# Tuning a nanobody against an NlpC/P60 domain protein

The starting design was a 114-residue nanobody (VHH) with no clear way of sitting on its target, an NlpC/P60 domain-containing protein from Hyphomicrobiales. All structures and outcomes described here were computed, and none was tested experimentally.

Target: MPDRLSAWQLEAFSRLIGAPYDPENRAPGFHCWGAFCAAQEILGRAGFPEFVPDSMTNRARIAALTGHPERGRWREIAAPEHGCAVLMGRSSLPIHIGCWLAIDGGGVLHAVPGPGVVFETLSRLRLASWRCITFHLPV

Starting nanobody: QVQLVETGGGLVQPGGSLRLSCTASGFTLSKYANTWYRQAPGKQRELVAVILRYIDDSNYTDSVRGRFTISRDNTKNMVYLQMNSLKPEDTAVYYCNVMGGDSWGQGTQVTVSS

Predicted structure:
């Protein structure tokens, strides 16, 4: 994917950022997987399967993110690249997902309870106690 | 096997209207962002319109903005392109696809004769 966003993509992301959080991904709200899929769609990638709602327990979310059929088709990368998936956990097991965008020095677009869909730097994510952050690209 | 079928093209005078339809077999269109492209003779295929799945938003190339409207009917597994105020430069074969798709249907010819 190109690192630069088109004018249309920037407009689409500006409409996605600020959308409310909804653990059931009900319009107009997003849960973490839904926001990730919306971001991928704006970047021209699609075909991601449905996930369980964020309202489920952390155990269920870990199982969905680690056992997800699409996960076997992603490779982990050492540093973030434009459009990659960002898996986040309070421990080594992920409970949250976002999308890396190479804008404004780089950051993660993700849906967060409270503020909704936001764009945050890695420094801000670590201050928010996301201790394990890994980056993944589809193969 | 995945197939896309475009219909609704035809011959129309400048200022006229046409409504194109897209159907798919072998998959569900509403699981993807949907696109319309067009290809005029001797030119590259160009994106005309996109309708996003997740944020219920649409976008258009500048030459058709305000004249064309993409929409979909998820209950019928159909995507549409409403084409108003048609101009001779809109003459092309029109193709639907899903975002990122690399399989193309036969397209539907739109001819705007002055």
């Amino acid at each position: 994917m190109p690192d630069r966003l088109s004018a249309w993509q920037l407009e689409a992301f500006s409409r996605l950022i600020g959308a409310p959080y909804d653990p059931e991904n009900r319009a107009p709200g997003f849960h973490c997987w839904g926001a990730f899929c919306a971001a991928q769609e704006i970047l021209g990638r699609a075909g991601f399967p449905e996930f369980v709602p964020d309202s489920m327990t952390n155990r269920a979310r870990i199982a969905a993110l680690t056992g997800h059929p699409e996960r076997g088709r992603w490779r982990e990368i050492a540093a973030p690249e434009h459009g990659c998936a960002v898996l986040m956990g309070r421990s080594s097991l992920p409970i949250h997902i976002g999308c890396w965008l190479a804008i404004d020095g780089g950051g993660v677009l993700h849906a967060v309870p409270g503020p909704g869909v936001v764009f945050e730097t890695l420094s801000r994510l670590r201050l928010a106690s996301w201790r394990c952050i890994t980056f993944h690209l589809p193969v | 096997q995945v197939q896309l079928v475009e219909t609704g093209g035809g011959l129309v005078q400048p200022g006229g209207s046409l409504r194109l339809s897209c159907t798919a077999s072998g998959f569900t269109l509403s699981k993807y962002a949907n696109t319309w492209y067009r290809q005029a003779p001797g030119k590259q295929r160009e994106l005309v319109a996109v309708i996003l799945r997740y944020i219920d938003d649409s976008n258009y190339t500048d030459s058709v903005r305000g004249r064309f409207t993409i929409s979909r009917d998820n209950t019928k597994n159909m995507v549409y392109l409403q084409m108003n105020s048609l101009k001779p430069e809109d003459t092309a074969v029109y193709y639907c696809n899903v975002m990122g798709g690399d399989s193309w249907g036969q397209g539907t010819q739109v001819t705007v004769s002055s």

Numbering runs sequentially along each chain rather than following an antibody scheme. Each step mutated the current lead, meaning the best design so far, and was judged against it. Residues belong to the nanobody unless identified as the target's.

## Step 1: A33F/I55F/N59S

Phenylalanines replaced Ala33 in CDR1 and Ile55 in CDR2, while Asn59, also in CDR2, shrank to serine. Without a reliable pose, none of the original residues had known partners.

For this variant, the predicted affinity declined. Aromatic rings can bury a lot of surface, but these came with no dependable placement, and the starting design remained the current lead.

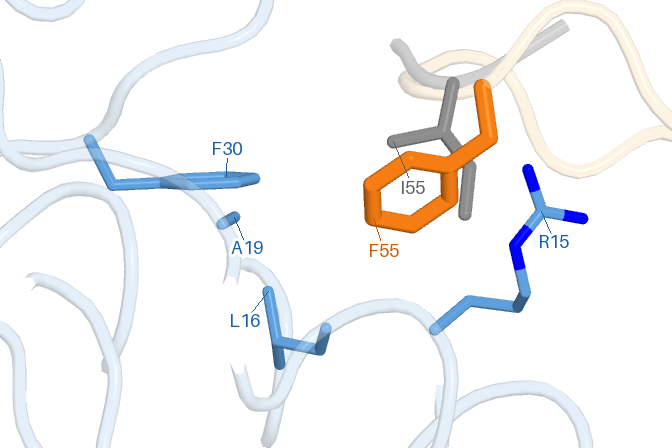
I55F near target Arg15, Leu16 and Phe30, with the old binder overlaid on the new pose (old side chain gray, new one orange, target residues blue). The close-ups each come from a single predicted structure, whose polar contacts are dashed; the text follows the consensus of the predictions, so the two can differ.

## Step 2: Y54A/I55S/D57K

Within CDR2, Tyr54 and Ile55 gave way to small side chains, and Asp57 was swapped for a positive lysine. Their original contacts were undefined.

When these mutations were introduced, the computed verdict was impaired binding. The pose stayed uncertain, so the loss of bulk could not be separated from the charge reversal.

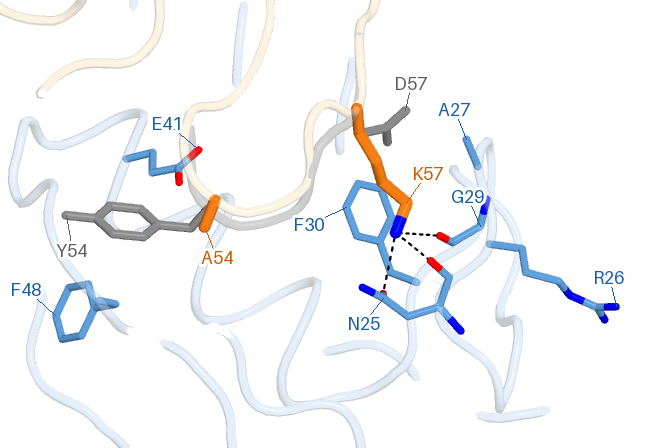
Y54A and D57K with target residues including Arg26, Phe30 and Glu41, the old binder overlaid on the new pose.

## Step 3: L52E/R53N/D57I

This step put an acid in place of Leu52, neutralized Arg53 and made position 57 hydrophobic. None of these CDR2 residues had an established contact.

The resulting nanobody was predicted to bind more loosely. It too lacked a settled pose, leaving no contacts to explain the decline.

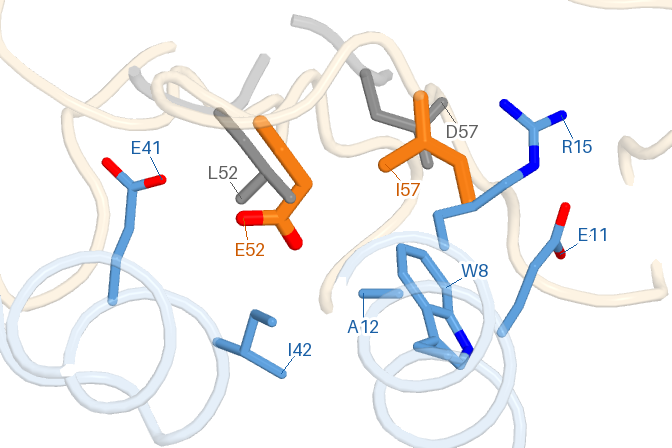
L52E and D57I with target Trp8, Glu11, Arg15 and Glu41.

## Step 4: L52R/I55F/N59W

Three CDR2 residues with no known partners grew larger: Leu52 became arginine, Ile55 phenylalanine and Asn59 tryptophan.

Applied to the current lead, these mutations yielded a looser binder in the prediction. The extra bulk and positive charge did not anchor the loop in any definite place.

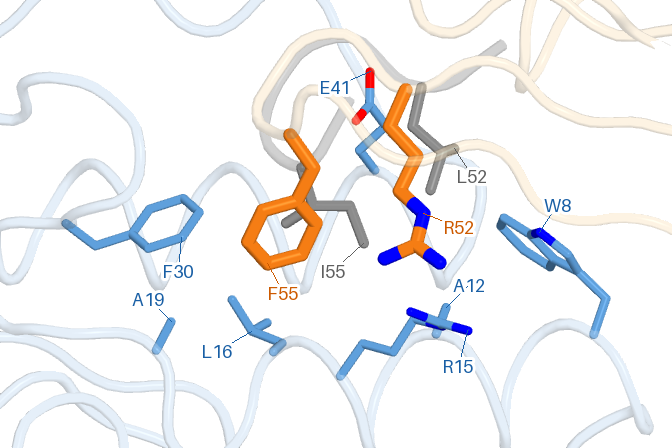
I55F and L52R with target Trp8, Leu16, Phe30 and Glu41.

## Step 5: Y54H/I55A/G100T

Histidine replaced Tyr54, Ile55 was trimmed to alanine, and Gly100 in CDR3 became threonine. What the old residues touched was again unknown.

For this variant, the modelled affinity fell. Replacing glycine restricts the shapes a backbone can take, but with the pose still unresolved there was no telling whether that mattered.

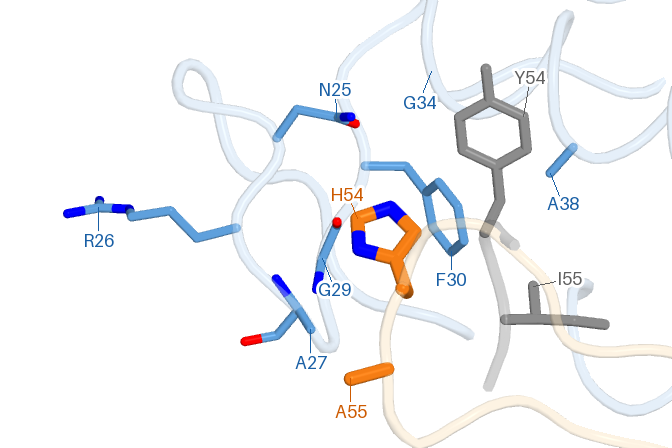
Y54H and I55A with target Arg26, Phe30 and Ala38.

## Step 6: Y32K/L52H/I55V

Tyr32 in CDR1 became lysine, while CDR2 received histidine for Leu52 and the shorter valine for Ile55. No partners could be assigned to the original three.

With these mutations in place, binding was predicted to suffer. The more polar loops found no convincing site on the target.

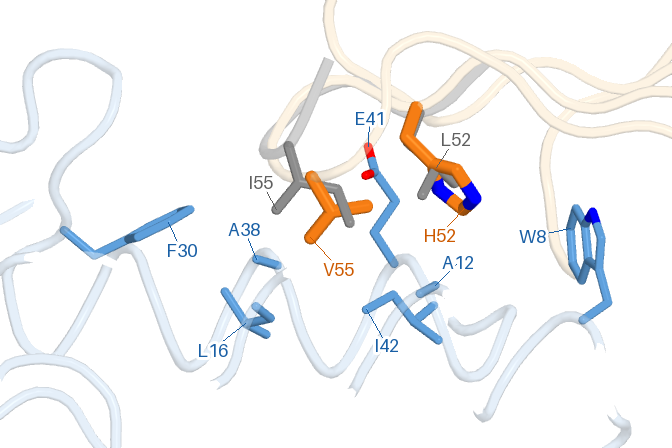
I55V and L52H with target Trp8, Leu16, Glu41 and Ile42.

## Step 7: L52W/Y54D/I55V

Here CDR2 gained an aromatic ring at position 52, traded the ring at 54 for an acid, and again took valine at 55. The old side chains had no defined contacts.

This combination was expected to hold the target more loosely. Its placement remained doubtful, so no structural cause could be given.

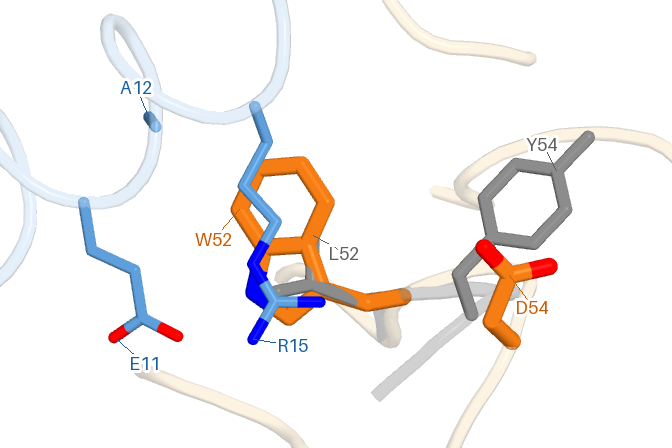
Y54D and L52W with target Glu11, Ala12 and Arg15, the old binder overlaid on the new pose.

## Step 8: L52K/R53K/N59M

Lysines replaced Leu52 and Arg53, and the flexible, nonpolar methionine replaced Asn59. These CDR2 positions still had no identifiable partners.

The mutations yielded a weaker predicted binder, once more without a trustworthy pose. The starting design stayed the current lead.

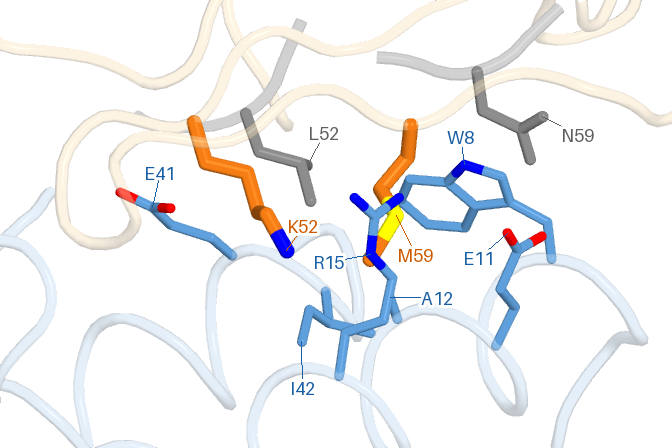
N59M and L52K with target Trp8, Glu11, Glu41 and Ile42.

## Step 9: D57T

A single CDR2 mutation exchanged the negative Asp57, whose contacts were unknown, for a small, neutral threonine.

For the D57T variant, the predicted affinity improved greatly, and it became the current lead. A well-defined pose appeared, with Thr57 hydrogen-bonded to Arg15 on a target helix.

Aspartate might have seemed the natural partner for arginine, so simple charge pairing did not explain the gain. Threonine may have offered a hydrogen bond at a lower cost in shed water, or favored a better loop shape. Removing a charge was evidently no guarantee, since isoleucine here had given no clear pose in step 3, albeit alongside other mutations.

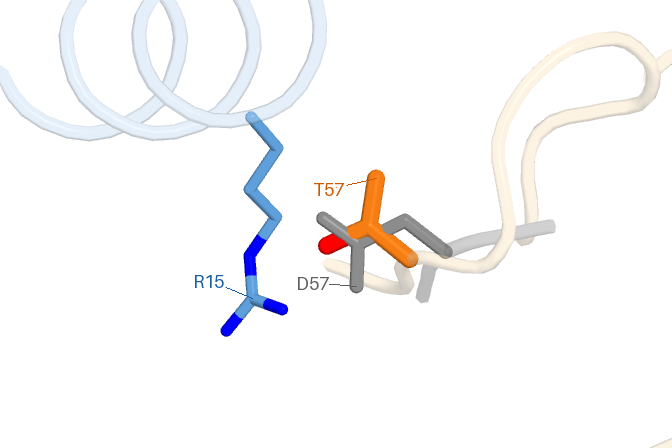
D57T beside target Arg15.

## Step 10: R53K/I55L/G100D

In CDR2, Arg53 formed a salt bridge with target Glu50 and a backbone hydrogen bond to target Glu41, while Ile55 lay against target Ala12, Leu16 and Phe30. Gly100 in CDR3 had no persistent contact. They became lysine, leucine and aspartate, respectively.

When all three were introduced, the computed verdict was weaker binding, and the D57T design remained the current lead.

Lys53 kept the backbone bond but lost the salt bridge. Leu55 exchanged target Phe30 for Ile42, and Asp100 bonded to the backbone of target Ala46. The missing salt bridge was a plausible cost, since lysine has less reach than arginine and fewer hydrogen-bond donors, but no mutation was tested alone.

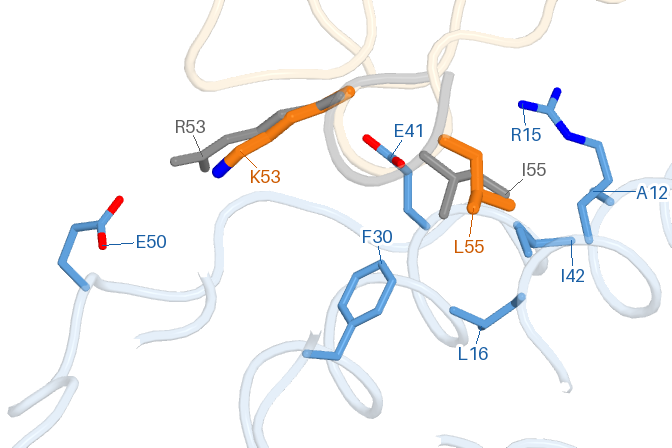
I55L and R53K with target Leu16, Phe30, Glu41, Ile42 and Glu50.

## Step 11: A33G/I55L/M99I

Ala33 in CDR1, which rested on target Glu41, became glycine. Ile55 became leucine at the hydrophobic patch of target Ala12, Leu16 and Phe30. In CDR3, isoleucine replaced Met99, which touched target Glu41, Gly44 and Ala46.

This nanobody was predicted to bind far more tightly and took over as the current lead.

Gly33 only grazed target Glu41, Leu55 kept all three partners, and Ile99 retained target Glu41 and Gly44. Tyr54 lost contact with target Phe30, but two framework residues joined in: Leu47 packed against target Trp8, and Arg65 formed a salt bridge with target Glu11. The gain may therefore have come from a small reseating of the whole nanobody, with no single mutation able to claim it. I55L had now appeared in both a losing and a winning combination.

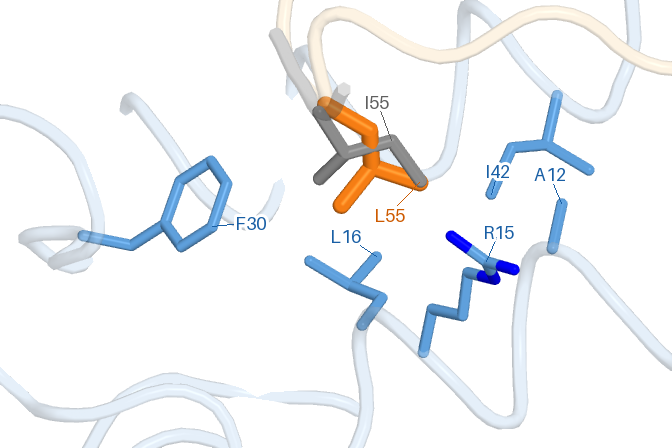
I55L with target Ala12, Arg15, Leu16, Phe30 and Ile42.

## Step 12: L52G/Y54L/I99V

Leu52, nestled against target Trp8, Glu41 and Ile42, lost its side chain. Leucine replaced Tyr54, which packed against target Cys37, Ala38 and Glu41 and bonded to that glutamate through its backbone. Ile99, touching target Glu41 and Gly44, shortened to valine.

Together these yielded a much looser predicted binder, and the current lead stood. The defined pose vanished. L52G was a reasonable suspect, as glycine would both empty a hydrophobic contact and make CDR2 floppier, although the other two mutations could have contributed.

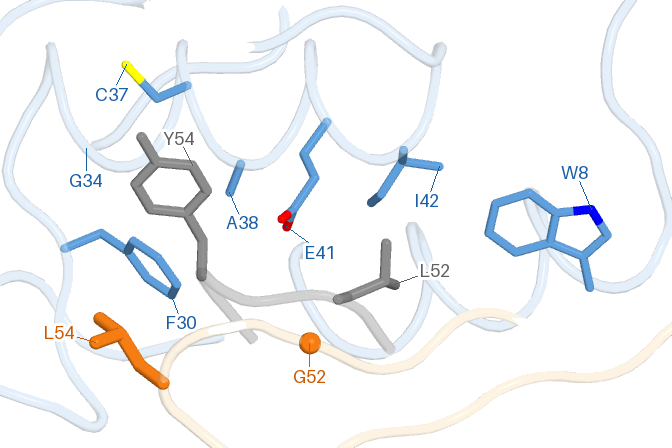
Y54L and L52G with target Trp8, Ala38, Glu41 and Ile42, the variant overlaid on the earlier design's pose.

## Step 13: Y54S/D56G/I99V

This time serine replaced Tyr54 beside target Cys37, Ala38 and Glu41. Its CDR2 neighbor Asp56, which had no lasting contact, became glycine. Ile99, against target Glu41 and Gly44, again became valine.

For this variant, the predicted affinity improved, making it the current lead.

Ser54 gave up target Cys37 but kept Ala38 and the backbone bond to Glu41, and its hydroxyl added a second hydrogen bond to that glutamate. Val99 extended its contacts to target Arg45, Thr57 now packed against target Arg15, and Gly56 remained without a steady partner.

A small hydrogen-bond donor probably suited the acidic Glu41, though the credit belonged to the set. Because Val99 was tolerated here, the collapse in step 12 more likely arose from L52G, Y54L or both.

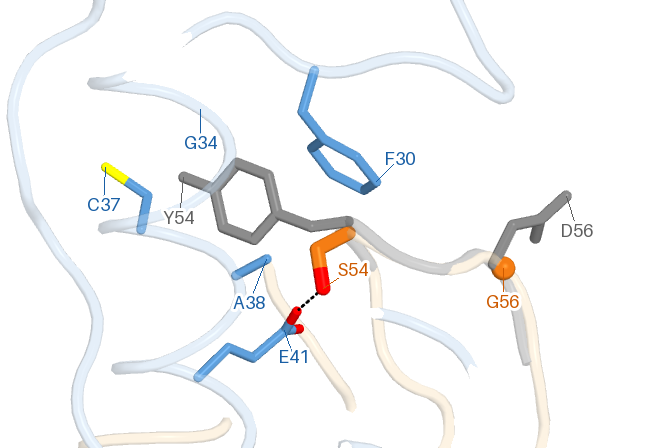
Y54S and D56G with target Phe30, Cys37, Ala38 and Glu41.

## Step 14: L52R/N59L/V99Q

Leu52, now contacting target Glu41 and Ile42, became arginine. Asn59, which lay on target Trp8, became leucine. Glutamine replaced Val99 against target Glu41, Gly44 and Arg45.

With these mutations introduced, binding was predicted to be severely impaired, so the current lead was kept. No reliable pose survived. Although arginine could in principle have paired with target Glu41, long polar side chains at 52 and 99 may have fitted poorly where compact hydrophobic ones had packed. The effect of N59L could not be separated out.

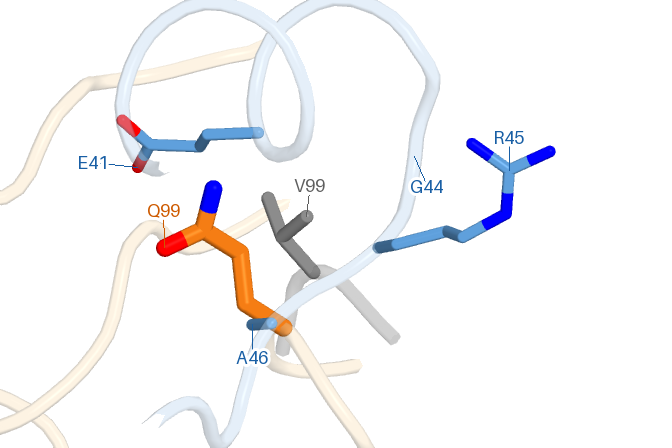
V99Q with target Glu41, Gly44, Arg45 and Ala46, the variant overlaid on the earlier design's pose.

## Step 15: I51Y/R53K/V99K

Tyrosine replaced Ile51, a CDR2 residue that just brushed target Glu41. Lysines replaced Arg53, with its bonds to target Glu41 and Glu50, and Val99, which packed against target Glu41, Gly44 and Arg45.

This nanobody was predicted to bind far more loosely, and the current lead was unchanged.

Tyr51 remained peripheral, and Lys53 again kept the backbone bond but missed target Glu50. Lys99 lost valine's packing and only skimmed target Ala46 and Gly47. Asn59 gained a hydrogen bond to target Glu11, but Arg65 lost its salt bridge there. Losing two salt bridges and the packing at 99 probably outweighed the one new bond.

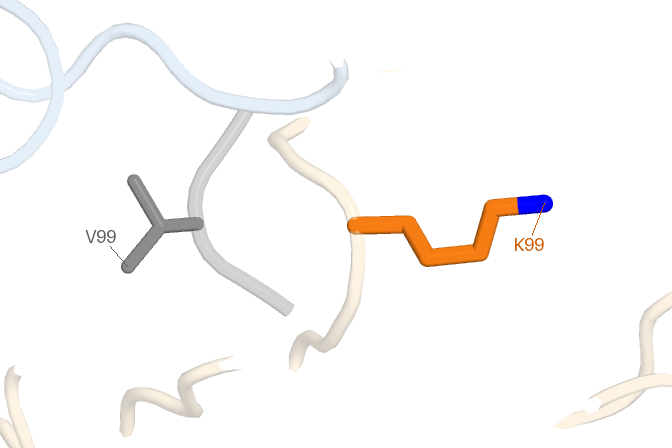
V99K, with the old binder overlaid on the new pose and no target residue close enough to be drawn.

## Step 16: V99N

Val99 alone was changed, placing an asparagine of similar size where valine had met target Glu41, Gly44 and Arg45.

V99N yielded a much looser binder in the prediction and was not kept.

Asn99 touched and hydrogen-bonded to target Glu41, but lost target Gly44 and Arg45. The salt bridge between Arg65 and target Glu11 also disappeared. This isolated mutation suggested that nonpolar packing at 99 helped seat the whole nanobody and was worth more than an added hydrogen bond. That reading also fitted the variants carrying glutamine or lysine there.

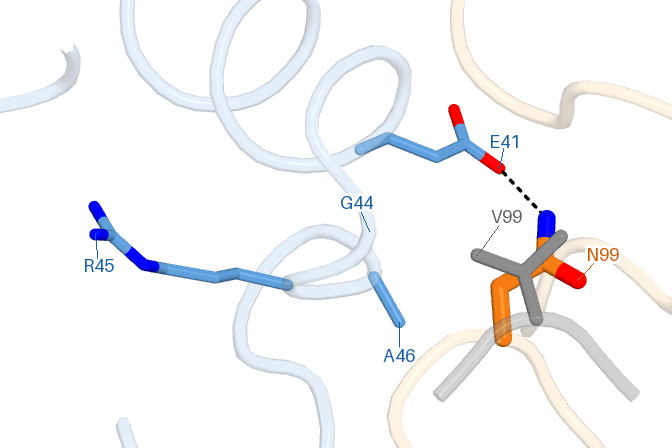
V99N with target Glu41, Gly44, Arg45 and Ala46.

## The final design

The best design overall came from step 13. It carried A33G/Y54S/I55L/D56G/D57T/M99V relative to the start, had a confidently modelled interface, and was predicted to bind far better.

Final nanobody: QVQLVETGGGLVQPGGSLRLSCTASGFTLSKYGNTWYRQAPGKQRELVAVILRSLGTSNYTDSVRGRFTISRDNTKNMVYLQMNSLKPEDTAVYYCNVVGGDSWGQGTQVTVSS

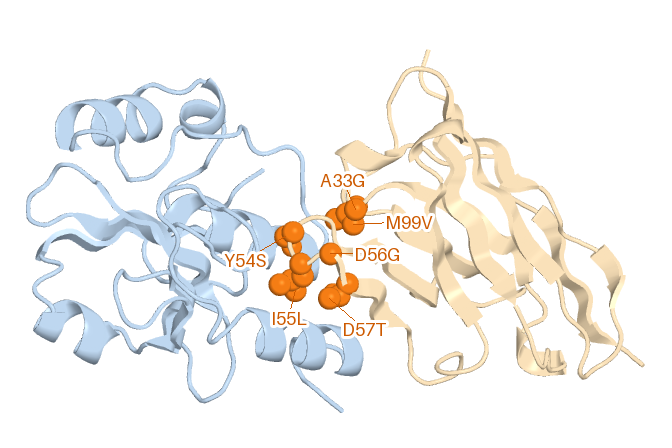
The final complex, with the target in pale blue, the nanobody in pale orange and side chains that differ from the start as orange spheres.

## What this target wants from a binder

The predictions favored an interface carried mainly by CDR2, spread over the target's helical residues and nearby loops. Threonine at 57, against target Arg15, was the one mutation shown to help by itself. The best design placed leucine at 55 on target Ala12, Leu16 and Phe30, and leucine at 52 on target Glu41 and Ile42. Target Glu41 also accepted hydrogen bonds from the backbone of residues 53 and 54 and from the small hydroxyl side chain of Ser54. Position 53 favored arginine, which reached target Glu50 where lysine did not.

In CDR3, the predictions favored a compact hydrophobic residue at 99, such as valine, with the backbone of Gly100 bonding to that of target Gly44. At the other side of the site, Leu47, Val50 and Asn59 covered target Trp8, and framework Arg65 paired with target Glu11.

The clearest thing to avoid was a polar side chain at 99, followed by a return to aspartate at 57. Replacing Leu52 or Arg53 also went with weaker predicted binding every time, although always in combination with other mutations.